The target is bS6, a protein of the small ribosomal subunit, here from Actinomycetota. Its site for this binder spans a set of strands, the adjoining loops and a helix near the C-terminus.

Target sequence: MTRAYELMVIIDGDVDDPKAQAWQKNVTDGVEAAGGSIHGKIDWWGKRQFAYPINKKPAGYYLVAELVASPGALDELERTLRLADDVVRHKLIRLPDAEAERRGMAVETA

Starting binder sequence: NGNEPITNAQYDEIYRQLIILMFLILEGEGKSEADREKARSDARAFVKEQTDKYGAIKDPLEEYFENILSQ

Computed backbone of the complex, before any changes:
Amino acid sequence: MTRAYELMVIIDGDVDDPKAQAWQKNVTDGVEAAGGSIHGKIDWWGKRQFAYPINKKPAGYYLVAELVASPGALDELERTLRLADDVVRHKLIRLPDAEAERRGMAVETA
Amino acid sequence: NGNEPITNAQYDEIYRQLIILMFLILEGEGKSEADREKARSDARAFVKEQTDKYGAIKDPLEEYFENILSQ
């Protein structure tokens, strides 16, 4: 069985643009290596101001990925993001089935 | 009020703003309890404002919000 997830990654705003953008491929590769798939394309928001400072930084690069994977399959990707110096924060959120369906995400139930 | 139609682009932007607010609530690193409570209050006010204006998104937006709070 698979589940729908939403992953947000915030990359340090002090990182050079090309290095920050490379995280899109790193995330894609990590999801595919886990046997999952990206729904559509990674949504690259670019560099954005935070509503209030995170780690005293006023801004960072955002990427958001809609993805489908088996429960627990993304543990290695999350470890990579947790340990990466470029990554200020990440959050993996499971989407409710109704919302995944509204977005057209194909998930397999048991 | 609550009857305004919403475009897909408007919904996507509301959704993105809610993601940012919810991320700040969930990851409240280095925040005082007062700051975290303010972030929750701001997110609830944002959800109420959007659902009061766009009634058609009330159920899905509130379900998404509560799902995030439960995680």
């Amino acid at each position: 069985m698979t589940r729908a997830y939403e992953l947000m990654v915030i990359i340090d705003g002090d990182v050079d643009d090309p290095k920050a953008q490379a995280w899109q491929k790193n995330v894609t590769d990590g999801v595919e290596a886990a046997g999952g798939s990206i729904h559509g394309k990674i949504d690259w928001w670019g560099k954005r101001q935070f509503a209030y400072p995170i780690n005293k930084k006023p801004a960072g690069y955002y990427l958001v990925a809609e993805l489908v994977a088996s429960p627990g399959a993304l543990d290695e990707l999350e470890r990579t993001l947790r340990l990466a110096d470029d990554v200020v924060r990440h959050k993996l959120i499971r989407l409710p089935d109704a919302e995944a369906e509204r977005r057209g995400m194909a998930v397999e139930t048991a | 009020n609550g009857n305004e139609p919403i475009t897909n682009a408007q919904y996507d932007e509301i959704y993105r703003q809610l993601i940012i607010l919810m991320f700040l609530i969930l990851e409240g690193e280095g925040k005082s309890e007062a700051d975290r409570e303010k972030a929750r209050s701001d997110a609830r006010a944002f959800v109420k404002e959007q659902t009061d204006k766009y009634g058609a998104i009330k159920d899905p937006l509130e379900e998404y919000f509560e799902n995030i709070l439960s995680q």

All structures and outcomes here are predicted; none is measured. The starting design, a helical minibinder of 71 residues, cannot be placed reliably on the target. It serves as the initial running best, and each mutant is made from and compared with the running best of the moment.

Predicted binding with I68->F improves greatly. Where the isoleucine version has no settled position, the phenylalanine, in binder helix 3, lies against target M8, K91 and I93, and its backbone hydrogen-bonds to K91. The broad ring probably covers these nonpolar surfaces, including the lysine's hydrocarbon stem, better than isoleucine can. This mutant becomes the running best.

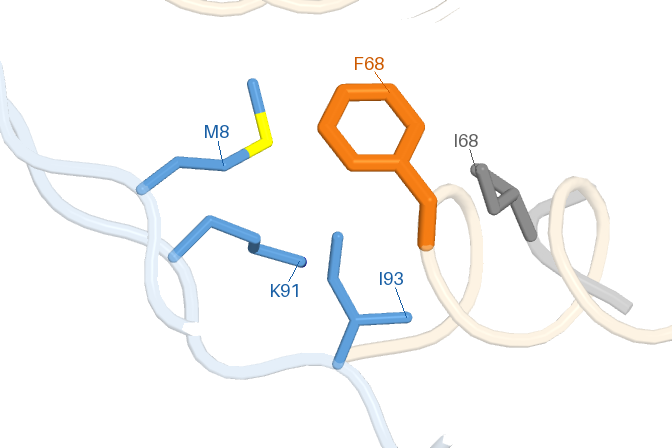
I68->F, with the old side chain gray, the new one orange, and target M8, K91 and I93 blue. Each close-up shows one of several predicted models, with close polar atoms joined by dashes; a bond that most other predictions lack is treated as absent in the text.

With K31->I installed, the design is expected to prove an inferior binder. The lysine, in a binder loop, rests against target N55, whereas isoleucine only grazes target Y52, P53 and R89, and contacts along binder helix 1 shift. A flexible, polar side chain may suit this loop better. The lysine stays.

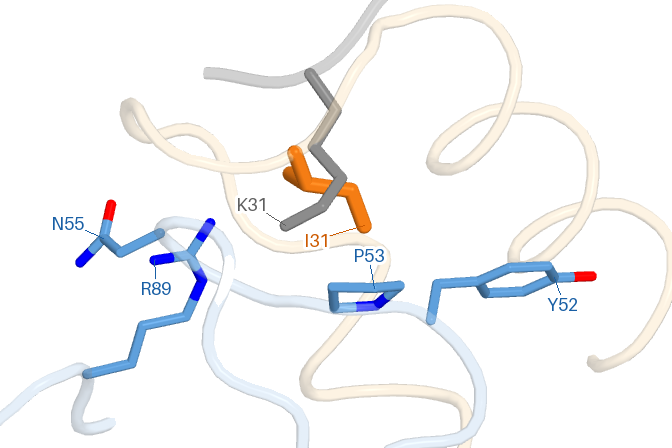
K31->I beside target Y52, P53, N55 and R89.

P60->W weakens predicted binding. In helix 3, proline scarcely reaches target P96, while tryptophan covers target L95, P96 and E99. However, binder N8 and D12 lose their polar links to target R102, and binder Y15 leaves E99, as binder Y11 bonds to both target residues. The added packing apparently fails to repay this rearrangement, and proline is retained.

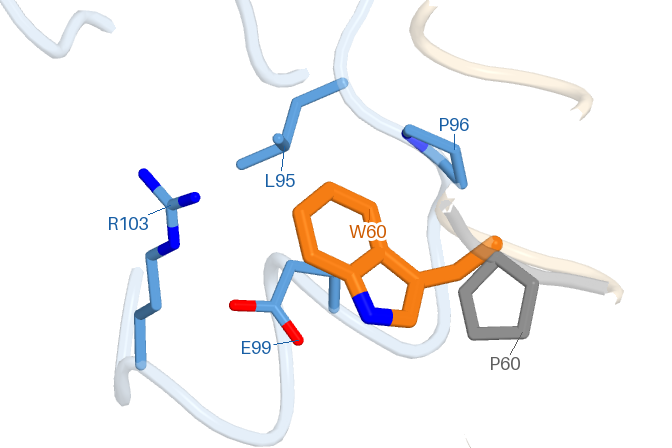
P60->W with target L95, P96, E99 and R103.

If the binder is edited by I20->E, it is predicted to bind more strongly. This helix 1 position keeps its contact with target W45 and gains a salt bridge to target R48. Glutamate seems to serve both neighbors, offering methylene groups to the ring and a negative charge to the arginine. Elsewhere binder L26 and K31 gain contacts, while binder E29 loses its salt bridge to target R89. The replacement joins F68 in the running best.

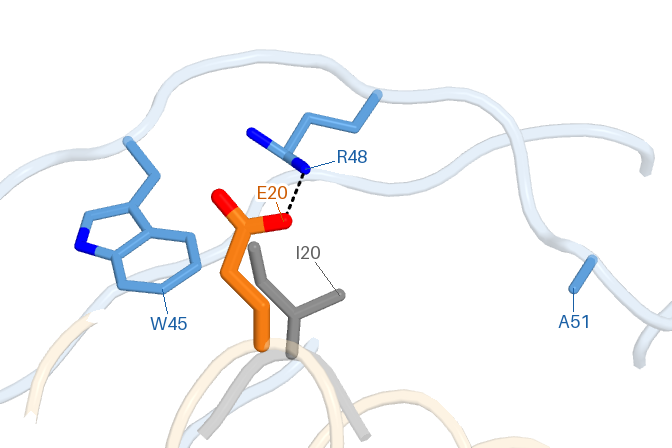
I20->E near target W45, R48 and A51.

Computed binding with E63->W worsens sharply. The helix 3 glutamate sits against target P96, but with tryptophan the binder no longer adopts a dependable pose. The large indole may not fit here, though no reliable structure confirms this. The replacement is dropped.

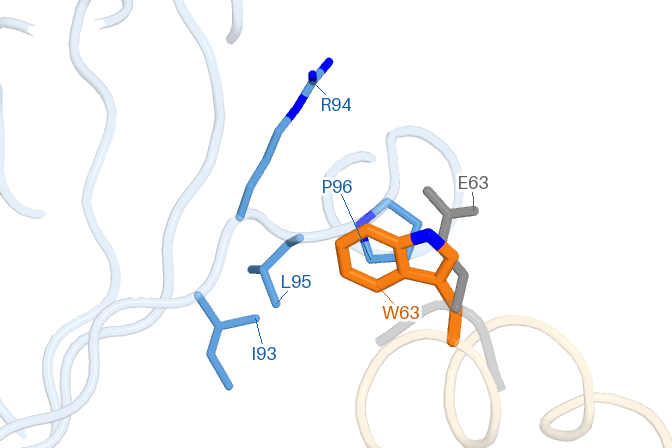
E63->W alongside target I93, R94, L95 and P96.

With Y15->Q and K31->F installed, the design is predicted to be a far inferior binder. In helix 1, glutamine trades tyrosine's packing against target E99 for hydrogen bonds to target E99 and R102. In the loop, phenylalanine finds no lasting partner, giving up lysine's contact with target Y52 and hydrogen bond to the backbone of target P53. Binder N8 and E27 also lose hydrogen bonds. This mutant alone cannot apportion the harm, and neither replacement is kept.

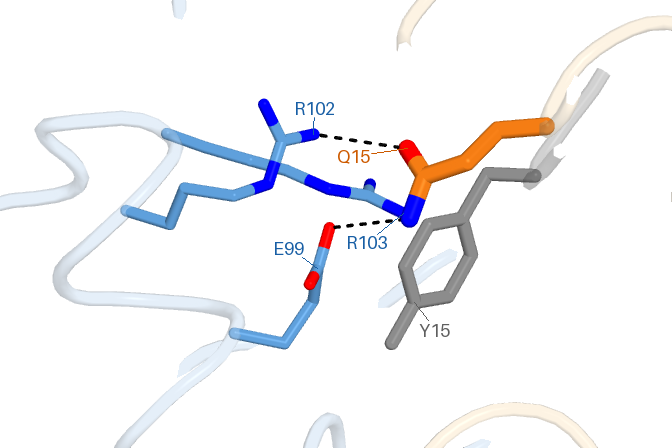
Y15->Q with target E99, R102 and R103.

N67->Q weakens modelled binding. The helix 3 asparagine hydrogen-bonds to the backbone of target R94, whereas glutamine merely brushes target I93 and R94. Both carry an amide, so the extra methylene probably moves it out of register with a backbone partner that has little freedom to follow. Asparagine remains.

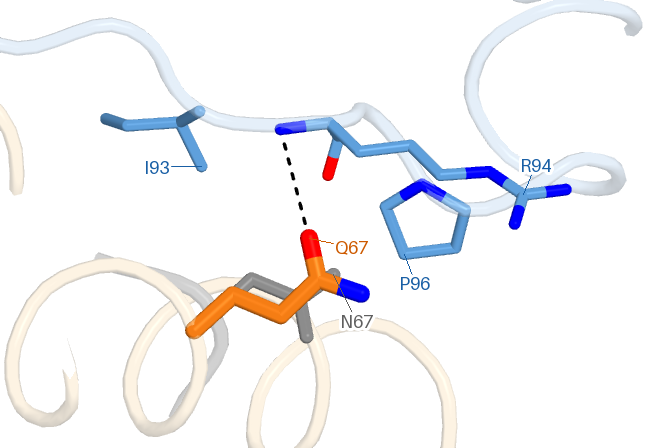
N67->Q next to target I93, R94 and P96.

Edited by I19->V and F23->I, the binder is expected to bind much less strongly. Both replacements shrink side chains in helix 1. Valine keeps target W45 and exchanges target V64 for M8. Binder F23 spans target M8, I10, W45, Y62 and V64, of which isoleucine reaches only W45 and Y62. The pair likely leaves this hydrophobic patch underfilled, although their shares cannot be separated. Both are discarded.

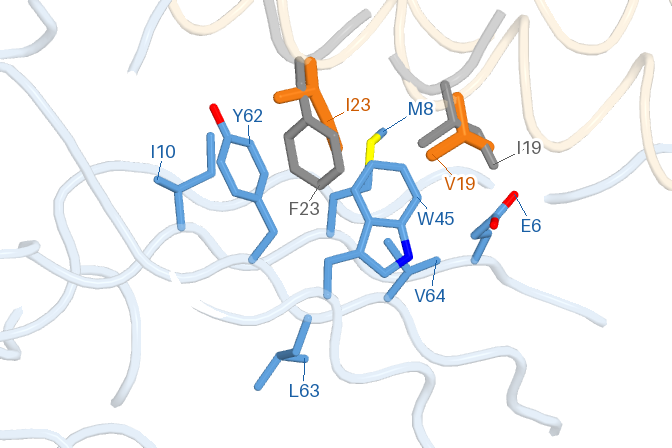
I19->V and F23->I among target M8, I10, W45, Y62 and V64.

Predicted binding with F23->N and D35->R worsens greatly. Beforehand, binder F23 occupies the hydrophobic patch and binder D35, in helix 2, touches target Y52; afterward, the binder cannot be positioned with confidence. A small polar amide is plausibly a poor substitute for the ring, but the charge reversal may also contribute. The running best stands.

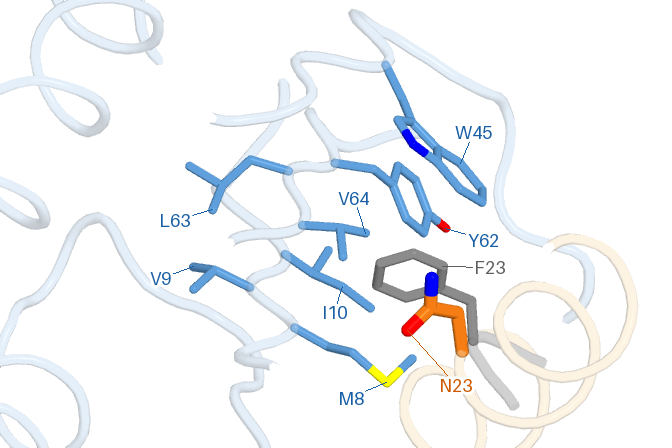
F23->N, laid onto the earlier design's pose, with target M8, I10, W45, Y62 and V64.

With E27->T installed, the design is computed to be a roughly equivalent binder. The helix 1 glutamate contacts target F50 and I54 and hydrogen-bonds to target Y62 and the A51 backbone. Threonine instead leans on target K57 and Y62. Binder E20 loses its salt bridge, but binder E29 regains one and binder L24 meets target F50 and Y52, which may compensate. The replacement is not carried forward.

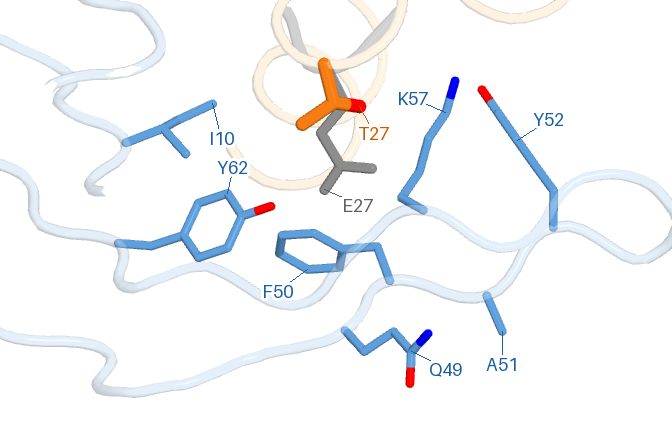
E27->T near target F50, A51, Y52, K57 and Y62.

Y15->Q on its own weakens predicted binding. Glutamine now hydrogen-bonds to target R103 in place of the ring's packing against target E99, and binder K31, D35 and Y64 lose contacts. In both mutants carrying it, new hydrogen bonds seem a poor exchange for the aromatic surface. The milder loss here also suggests that K31->F adds harm in the earlier pair. Tyrosine is kept.

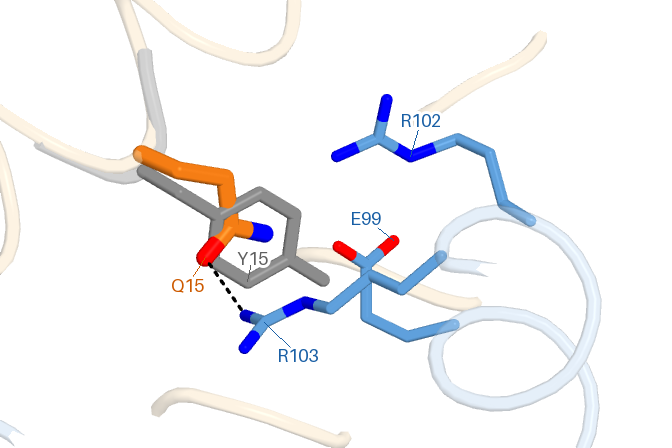
Y15->Q beside target E99, R102 and R103.

If the binder is edited by E29->T, it is expected to bind about as strongly. The loop glutamate hydrogen-bonds through its backbone to target R89. Threonine only skims target Y52, but the backbone of binder E27 takes up a bond to R89, perhaps filling the same role. The running best is unchanged.

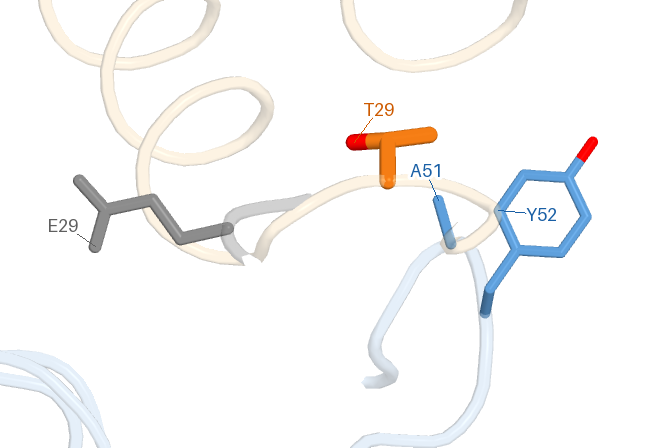
E29->T, with the old binder laid onto the new pose, near target A51 and Y52.

Modelled binding with Y11->I and G28->A improves. Both lie in helix 1. Isoleucine rests against target R102 as tyrosine does, while alanine reaches target Y52 from a position where glycine has no steady contact. Binder E27 also engages Y52, and binder E29 forms a salt bridge to target R89, although binder L26 loses some packing. Alanine may both fill a small gap and steady the helix, but neither replacement is tested alone. Both enter the running best.

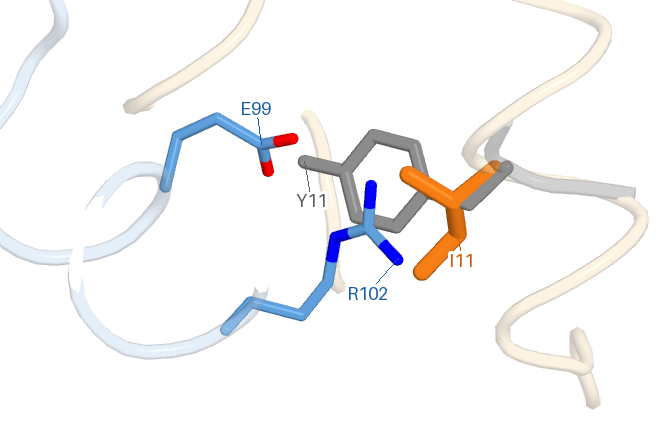
Y11->I with target E99 and R102.

With Q71->N installed, the design is predicted to prove a comparable binder. Either residue at the binder's C-terminus hydrogen-bonds to target K91 through its own backbone, which probably explains why side-chain length matters little. Glutamine stays.

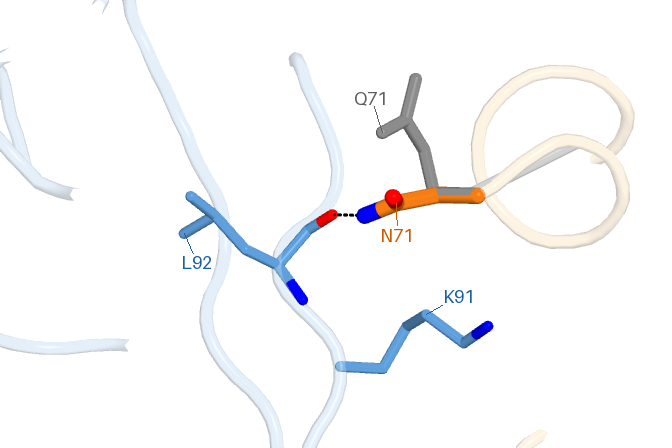
Q71->N alongside target K91 and L92.

F23->W with E29->D has little effect on computed binding. Tryptophan keeps phenylalanine's partners and adds target V9 and L63, while binder I19 loses target V64. Aspartate keeps the backbone bond to target R89 but gives up the packing and salt bridge. The patch appears to accept a larger ring, though a gain at one position could mask a loss at the other. Neither is adopted.

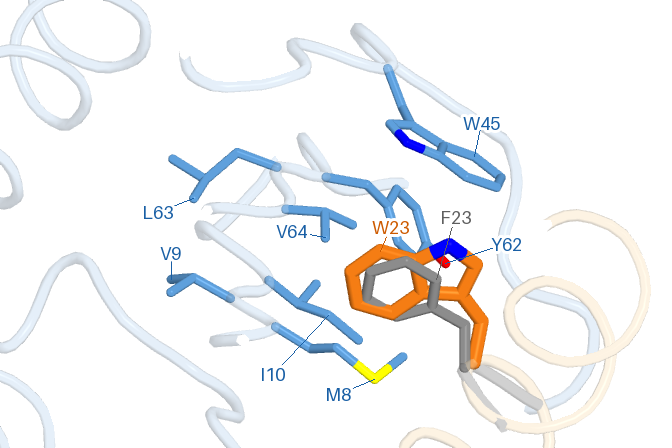
F23->W among target M8, V9, I10, W45, Y62, L63 and V64.

Edited by E63->A, the binder is expected to bind about as strongly as before. Alanine touches target P96 just as glutamate does. The charge therefore seems dispensable, which points to bulk as the trouble with tryptophan here. The running best keeps glutamate.

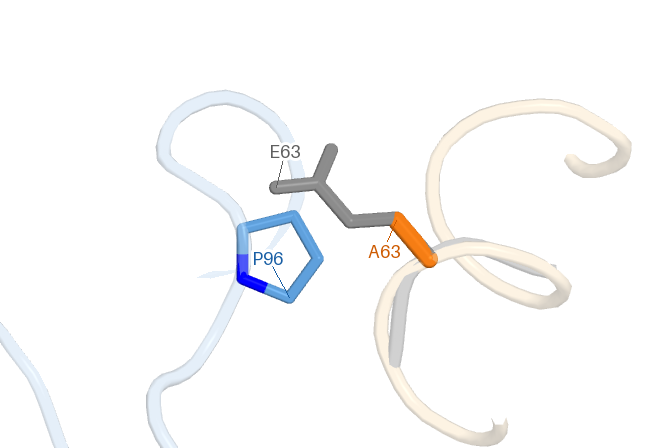
E63->A next to target P96.

Predicted binding with D35->A holds. Both side chains meet target Y52 from helix 2, suggesting that this contact needs no carboxylate. The result does not establish whether the much larger, positive arginine would be tolerated. Aspartate is retained.

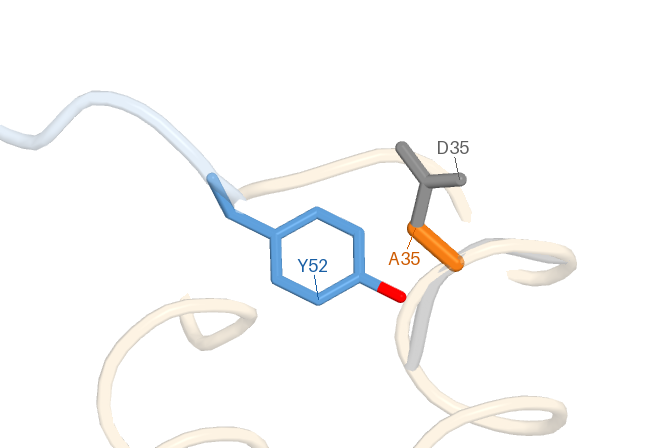
D35->A beside target Y52.

The best design overall carries I68->F, I20->E, Y11->I and G28->A. It has a confidently modelled interface and is predicted to bind far better than the starting design.

Final binder sequence: NGNEPITNAQIDEIYRQLIELMFLILEAEGKSEADREKARSDARAFVKEQTDKYGAIKDPLEEYFENFLSQ

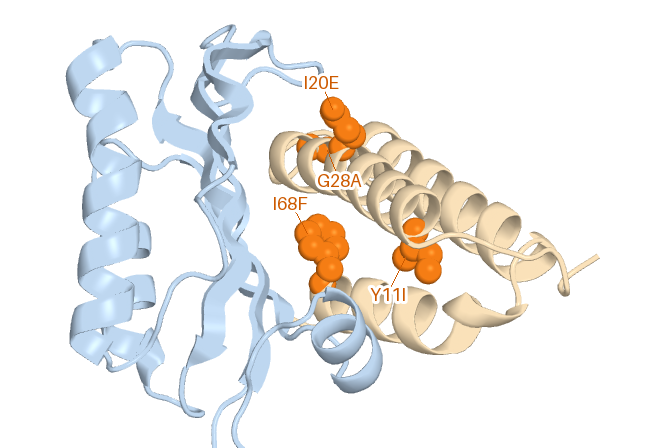
The whole final complex, with the target pale blue, the binder pale orange, and side chains that differ from the start as orange spheres.

The predictions favor a binder that covers the target's strands with large hydrophobic side chains. Phenylalanine at binder position 68, against target M8, K91 and I93, has the clearest support. An aromatic ring at binder position 23, with I19 beside it, appears to suit the patch around target W45 and V64, though that evidence comes from paired replacements.

Around this core, the predictions favor binder E20 facing target R48, binder N67 reaching the backbone of target R94, binder Y15 against target E99, and binder K31 beside the target loop bearing Y52. Binder I11 and A28 are favored as a pair. Binder positions 27, 29, 35, 63 and 71 accept the smaller side chains tried, without clear gain.

The predictions disfavor tryptophan at binder positions 60 and 63, hydrophobic replacements at 31, glutamine at 15 or 67, and mutants that remove the ring at 23. A new contact seems worth having only when it does not cost the binder better ones elsewhere.